Scientist: The target is a necrosis-inducing factor-domain-containing protein from Podosporaceae.

Target sequence: MKLTIPTLTLTLLLTTPSTAIPTTTKRANSCGASTFSVDTTSQATPAHCQTLITLLSSAAFPSYNWPLENTWKSMLTYDTCSFTARTTRSNTRGQIGNEDVYDLLRDTLRDGNRGGLVGAKGVMNCGGVEVEWRVLRSSGNEGGTFIPGLGRIKE

Starting nanobody, numbered sequentially along the chain: QVQLVESGGGLVQAGGSLRLSCAASGFDFSRYAAGWYRQAPGKEREFVAAIRRSGSGTYYADSVKGRFTISRDNAKNTVYLQMNSLKPEDTAVYYCAVSRSRAFTGAKYVDYWGQGTQVTVSS

Structure prediction before any mutation:
Amino acid sequence: MKLTIPTLTLTLLLTTPSTAIPTTTKRANSCGASTFSVDTTSQATPAHCQTLITLLSSAAFPSYNWPLENTWKSMLTYDTCSFTARTTRSNTRGQIGNEDVYDLLRDTLRDGNRGGLVGAKGVMNCGGVEVEWRVLRSSGNEGGTFIPGLGRIKE
Amino acid sequence: QVQLVESGGGLVQAGGSLRLSCAASGFDFSRYAAGWYRQAPGKEREFVAAIRRSGSGTYYADSVKGRFTISRDNAKNTVYLQMNSLKPEDTAVYYCAVSRSRAFTGAKYVDYWGQGTQVTVSS
């Protein structure tokens, strides 16, 4: 099952100017420098990851932090592309912001391409908490992601 | 045209101080992490310091921690390196660098480099 752009027609309707403040300056950014490793074991189609980047950069995308636990969680998924993260230590809670996810997806498209497909992983500190992340092929079991102000994004 | 122009290099005695500046133009500097690398004769270019695009986080090579301080002024499109307690081992060409990558402490992920400024520390 792939998310088609027609289900994102809300993006075109939501692009009406509703604020006087540039939305690109209100992105949540809770993490610092990350390590980066190419990961070819589970790869996504670059265009599907580009769709997530386009969504994350739109004026309608709110400032948002995903809560994290030691269990892997998908922040966003579109078709083959999934961004996932977790805290590296058990019984530890953390968070990752929409600007962090945008930056790491963009890094993956720039530096994580091998054989025409993309995949990457890394570790970073997010507000004192160690977080690991991956861009990889969707398992097909990611649920919809609810984002306040934007609604649920279906797979 | 992207430009990074370093200034403030020169000759200084051991124990002295220098302040390097790097003026950025031709791109949106506020969206880039900024940093400094150095290269001594016969050696590979090495990481010295970096600062997040917001200015809220700094990173230093172990060899310069406590002696060097990186800072930035996004309104002036400038990144600085305050170098104190200089040692002859600090002698190198110092390069300004910027990166949009979250792996911005790695030279491989630098997007733009400056031309370099010579720092010479005499004993």

All the structures and binding outcomes we discuss are computational predictions, not measurements.

What does R102→K in the nanobody's CDR3 do?

Colleague: It is expected to reduce affinity sharply. In the parent, R102 forms salt bridges with the target's helical D100 and D103, packs against them and L104, and hydrogen-bonds to the target's N29 and C31 backbone. Its own backbone bonds to the target's S34 and D107. With lysine, no reliable complex emerges. The charge survives, so the likely loss is arginine's broad guanidinium group, which can serve several partners at once.

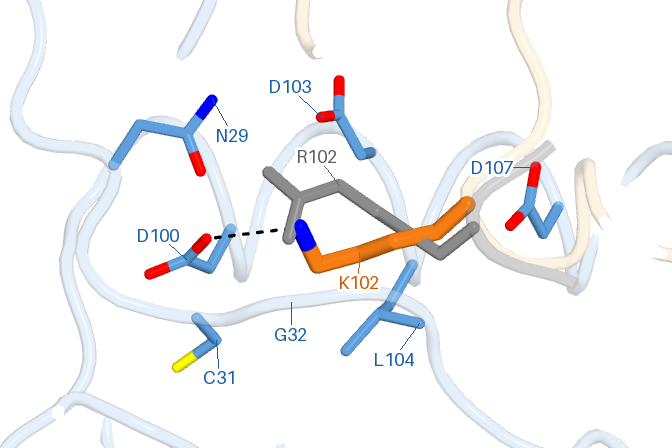
R102→K near target N29, C31, D100 and D103, with the old side chain gray, the new one orange and target residues blue. Throughout, dashed lines are the polar contacts of just the one model drawn; the discussion ignores those that don't recur across predictions.

Scientist: What about Y59→M in CDR2?

Colleague: Predicted affinity is much lower. Y59 rests against the target's loop residue A33 and hydrogen-bonds to its backbone. The methionine variant has no dependable binding position, perhaps because a flexible thioether offers neither the flat ring nor the hydroxyl.

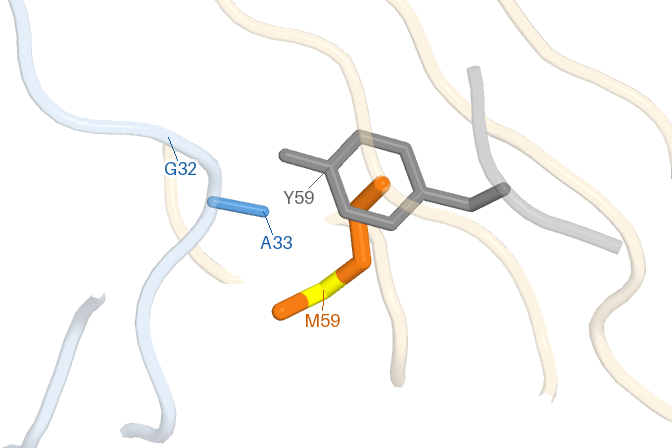
Y59→M beside target G32 and A33.

Scientist: And the nanobody's own A33→I, in CDR1?

Colleague: That variant is expected to be a far weaker binder. The alanine makes no consistent contact with the target, yet with isoleucine the binding arrangement becomes uncertain. Contacts don't explain this, though a larger, branched side chain might crowd the nanobody's neighboring loops.

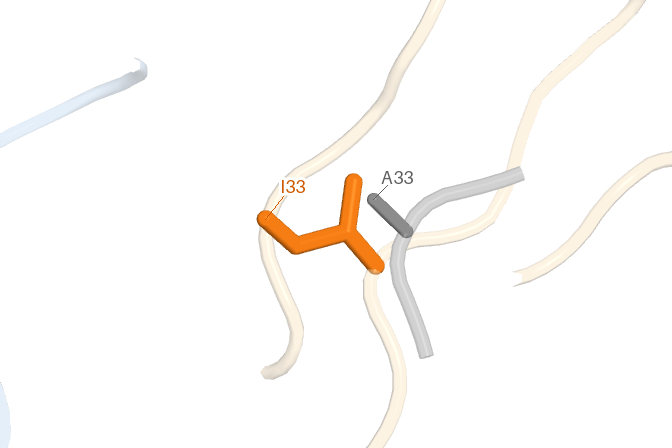
The nanobody's A33→I, with no target residue close enough to draw.

Scientist: How does F104→L + D111→Y fare, both in CDR3?

Colleague: Predicted affinity falls steeply. The parent's F104 packs against target A33, and its D111 forms a salt bridge with target R110. The variant gives up both an aromatic ring at 104 and a complementary charge at 111, and it cannot be placed reliably on the target. Either mutation could be responsible.

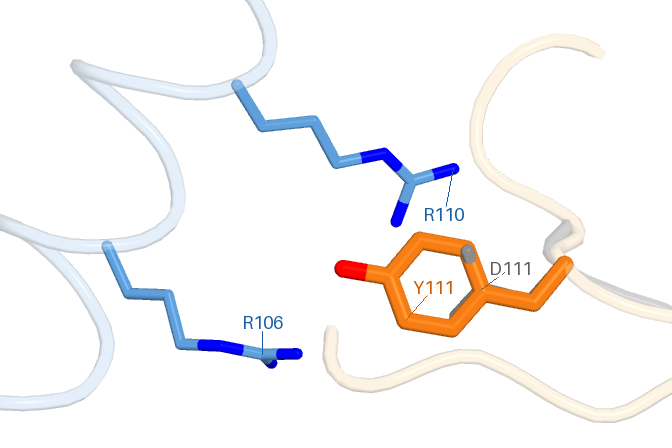
D111→Y overlaid on the parent's pose, near target R106 and R110.

Scientist: What happens with S101→Y in CDR3?

Colleague: It is expected to reduce affinity greatly. The serine only grazes the target's D107 and R110, and tyrosine leaves the complex poorly defined. A bulky ring may not fit so near the helix, or it may displace the nanobody's adjacent R102.

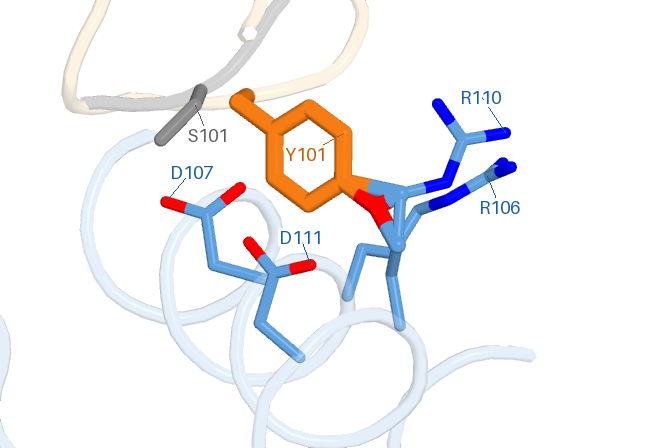
S101→Y near target R106, D107, R110 and D111.

Scientist: How about G57→D + R100→L, in CDR2 and CDR3?

Colleague: Together they are expected to enhance affinity, and this variant becomes the parent. Position 57 has no lasting target contact before or after. The nanobody's R100 sits close to the target's R106, positive beside positive, whereas L100 removes that charge and makes a backbone hydrogen bond to R106. Relief of repulsion is a plausible reason, but the two mutations' contributions cannot be separated.

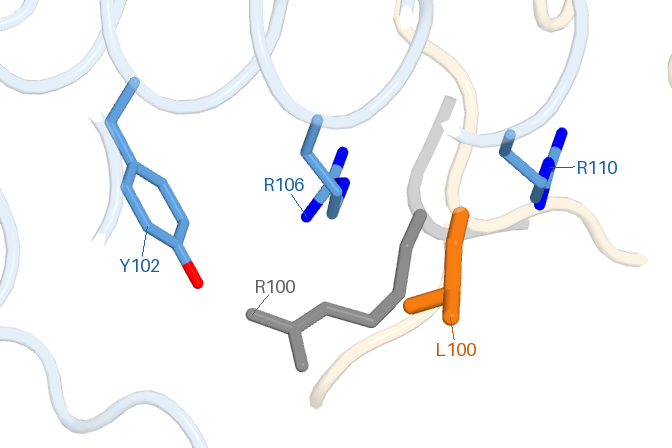
R100→L near target Y102, R106 and R110.

Scientist: What does Y109→H in CDR3 do to this parent?

Colleague: Predicted affinity is about the same, so the parent keeps tyrosine. Both rings pack against the target's F36 and D111. Histidine adds a hydrogen bond to that aspartate and a backbone-mediated one to target R110, and the nanobody's K108 no longer sits near the like-charged target R114. These apparent gains bring no net benefit, but a smaller polar ring seems acceptable here.

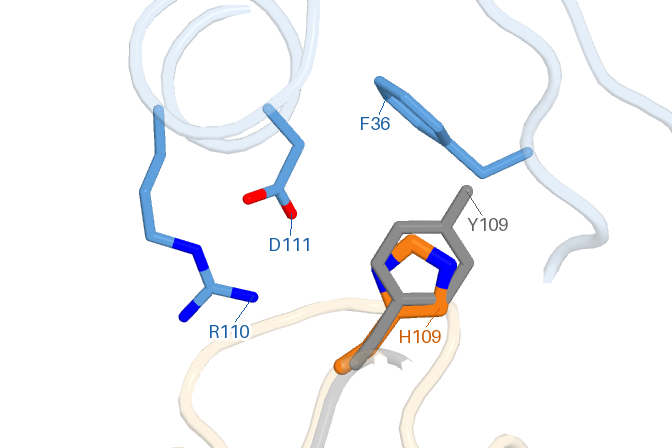
Y109→H beside target F36, R110 and D111.

Scientist: And Y59→W?

Colleague: Expect a much weaker binder, by the predictions. Tryptophan packs against target G32, losing tyrosine's packing and hydrogen bond with target A33. The nanobody's K108 again leaves the vicinity of target R114, without rescuing the variant. Together with methionine, this suggests that the site wants tyrosine's particular shape and hydroxyl, beyond simple hydrophobic bulk.

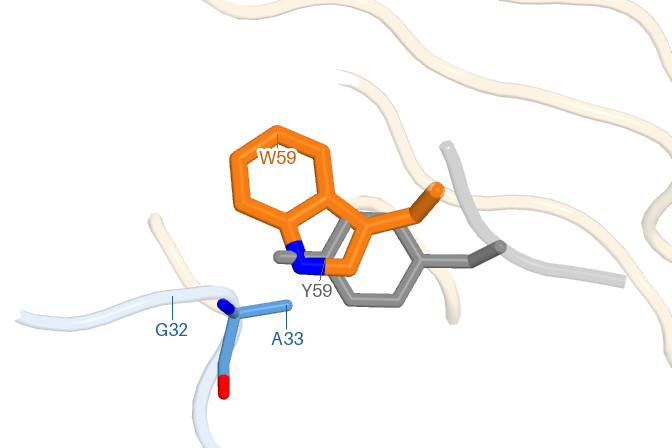
Y59→W beside target G32 and A33.

Scientist: What about L100→V in CDR3?

Colleague: It is expected to leave affinity essentially unchanged, and leucine stays. Valine loses the backbone hydrogen bond to target R106 and only brushes that residue and the target's D107 and R110. So that bond is probably dispensable. Both side chains are neutral, which fits the idea that avoiding positive charge matters more here.

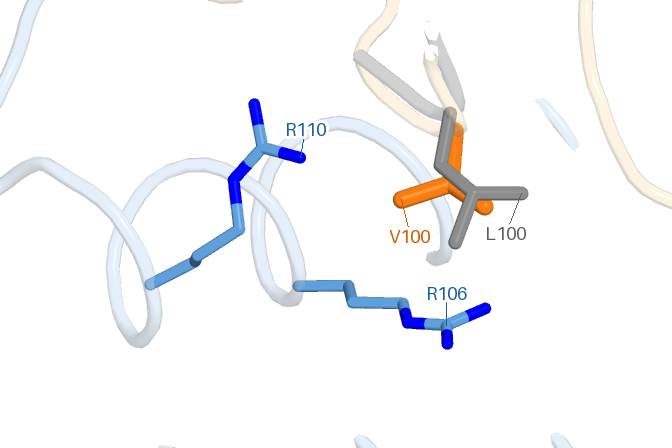
L100→V near target R106 and R110.

Scientist: How does R102→G fare?

Colleague: Predicted affinity is far lower, and no convincing complex forms. In this parent, the arginine links the target's loop, including the C31 and G32 backbones, to its helical D100, D103 and L104. Glycine has no side chain to span that gap, and its flexibility may also loosen the backbone bonds to target S34 and D107.

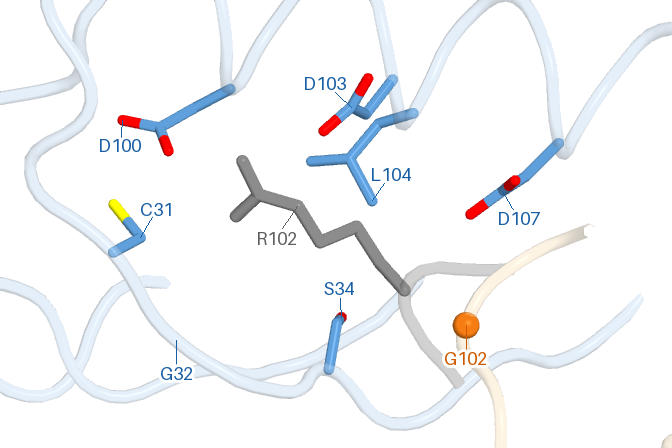
R102→G overlaid on the parent's pose, near target C31, G32, S34, D100, D103, L104 and D107.

Scientist: What do Y59→H + Y109→M do together?

Colleague: The pair is expected to reduce affinity heavily. The parent's tyrosines engage separate patches, Y59 at target A33 and Y109 at target F36 and D111. With both replaced, the nanobody's placement is unreliable. Histidine may be too short to reach the target's A33 backbone, and methionine lacks a ring to lay against F36, but neither can be blamed individually.

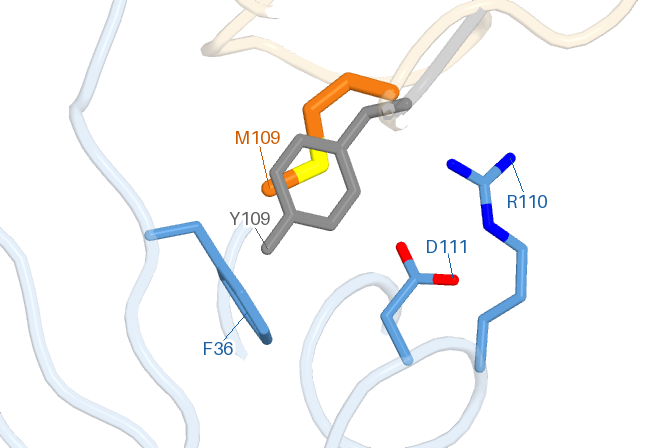
Y109→M overlaid on the parent's pose, near target F36, R110 and D111.

Scientist: And R52→L + F104→P, in CDR2 and CDR3?

Colleague: This is expected to be a much weaker binder. The parent's R52 hydrogen-bonds to target N29 and the C31 backbone, while F104 covers target A33. The variant has no well-defined pose. Leucine's side chain cannot make hydrogen bonds, and proline removes the aromatic ring while constraining the CDR3 backbone. The pair doesn't tell us which change matters.

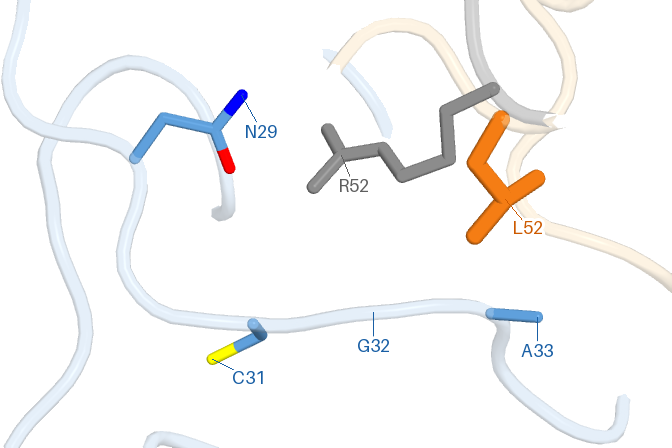
R52→L near target N29, C31, G32 and A33.

Scientist: What is the effect of Y109→R?

Colleague: Predicted affinity drops a long way. Tyrosine packs against the target's F36 and D111, but with arginine the predictions settle on no trustworthy complex. Although arginine could in principle pair with that aspartate, it would also bring positive charge near target R110. Since histidine is tolerated, a ring with little or no charge seems to suit this spot.

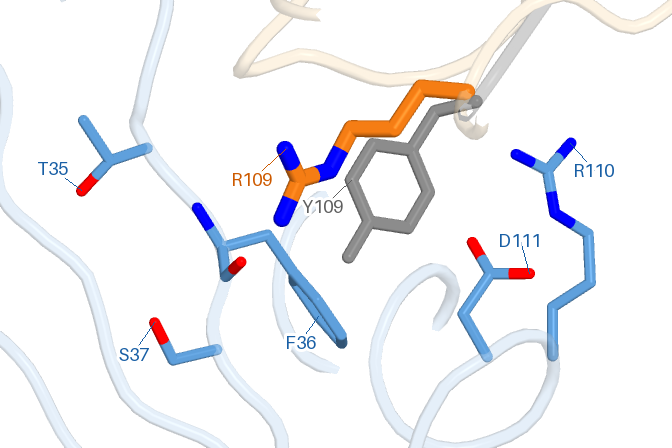
Y109→R overlaid on the parent's pose, near target T35, F36, S37, R110 and D111.

Scientist: How about S101→Y + R102→Y?

Colleague: They are expected to reduce affinity severely, leaving the binding mode unresolved. A serine that skims the target helix becomes bulky, and the arginine that pairs with target D100 and D103 loses its charge. S101→Y is already damaging alone in the starting design, as are the other replacements of R102, so both probably contribute.

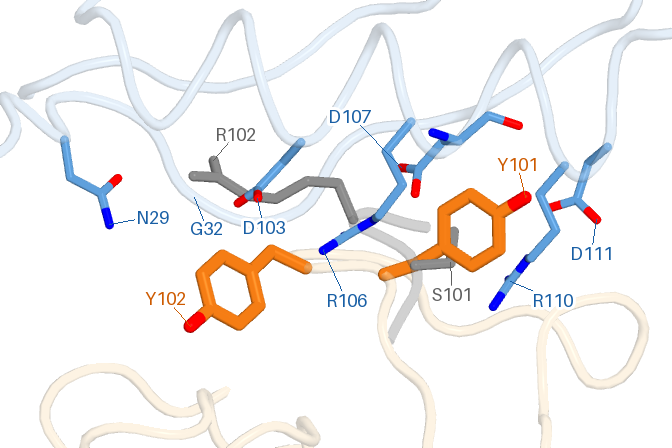
S101→Y + R102→Y overlaid on the parent's pose, near target N29, G32, D103, R106, D107, R110 and D111.

Scientist: And F104→Y + Y109→W?

Colleague: The predicted affinity is much lower. The parent's F104 lies against target A33, and its Y109 against target F36 and D111. Both positions stay aromatic, yet the variant finds no reliable fit. The added hydroxyl at 104, the larger ring at 109, or both may be hard to accommodate.

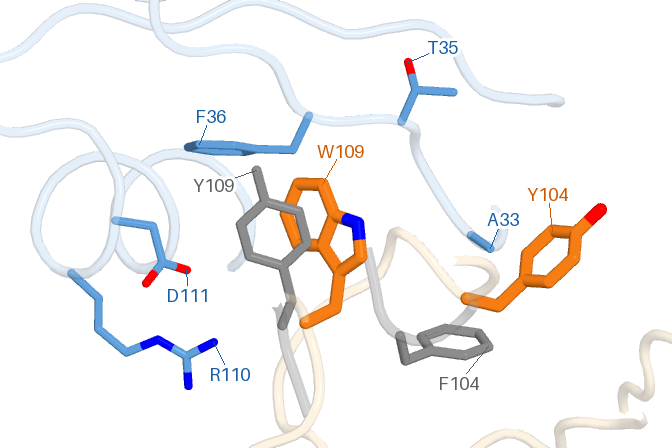
F104→Y + Y109→W overlaid on the parent's pose, near target A33, T35, F36, R110 and D111.

Scientist: What does R52→G do?

Colleague: It is expected to enhance affinity greatly, and this variant becomes the parent. The arginine's hydrogen bonds to target N29 and the C31 backbone disappear, and glycine makes no persistent contact, so the contacts don't explain the gain. The nanobody's R102 bonds to those same target residues, and removing a second arginine may ease crowding or repulsion there. It also suggests that losing R52's hydrogen bonds is not what hurts R52→L + F104→P.

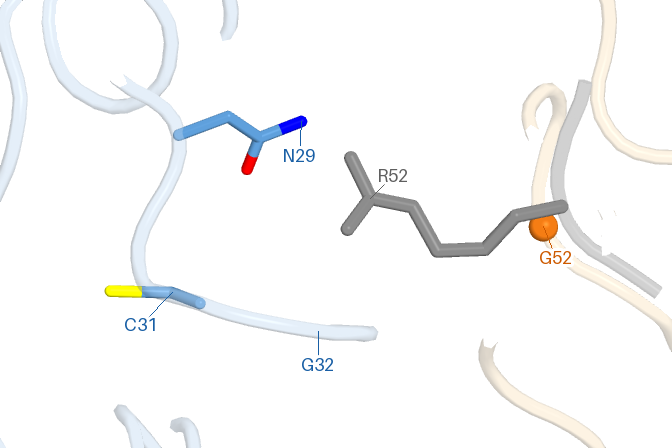
R52→G near target N29, C31 and G32.

Scientist: What about R53→K in CDR2?

Colleague: This variant is expected to be a stronger binder, and it is carried forward. Lysine keeps arginine's salt bridges with the target's E99 and D103, remains near the like-charged target R106, and adds packing against E99. Elsewhere, the nanobody's R31 comes near target R106, while its K108 is no longer close to target R114. The slimmer side chain may fit this acidic patch more snugly. The same swap is damaging at the nanobody's position 102, where arginine has a wider hydrogen-bonding role.

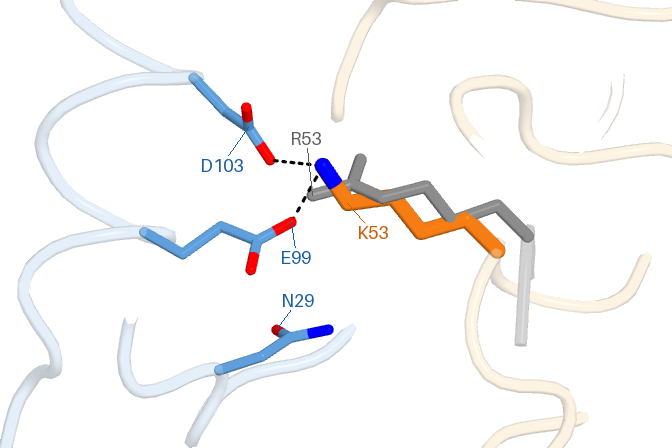
R53→K near target N29, E99 and D103.

Scientist: Which design comes out best overall?

Colleague: The one carrying R52→G + R53→K + G57→D + R100→L. Its predicted affinity is far higher than the starting nanobody's, and its interface is modelled with confidence.

Its sequence: QVQLVESGGGLVQAGGSLRLSCAASGFDFSRYAAGWYRQAPGKEREFVAAIGKSGSDTYYADSVKGRFTISRDNAKNTVYLQMNSLKPEDTAVYYCAVSLSRAFTGAKYVDYWGQGTQVTVSS

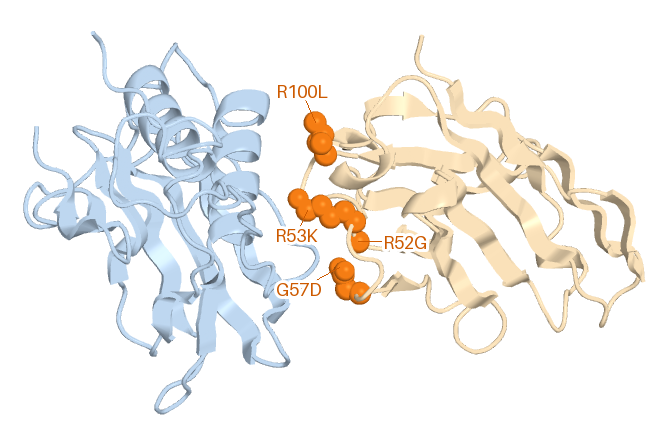
The whole final complex, with the target pale blue, the nanobody pale orange and side chains that differ from the start as orange spheres.

Scientist: So what does this target want from a binder?

Colleague: The predictions favor an arginine at nanobody position 102, joining the target's N29–S34 loop to the acidic helix at D100 and D103. They also favor lysine at 53 against target E99 and D103, tyrosine at 59 against target A33, and tyrosine or histidine at 109 against target F36 and D111. The nanobody's F104, on target A33, and its D111, paired with target R110, look worth keeping, though they change only alongside other mutations.

Around those anchors, the predictions favor glycine at nanobody position 52, small residues at 33 and 101, and a neutral leucine or valine at 100, near target R106. Aspartate at 57 is retained, but its own effect is unknown. They argue against replacing R102 or Y59, adding bulk at 33 or 101, and putting arginine at 109 or, less certainly, at 100. Positive charge seems most useful where it meets the target's acidic residues directly, and extra hydrogen bonds alone do not ensure higher predicted affinity.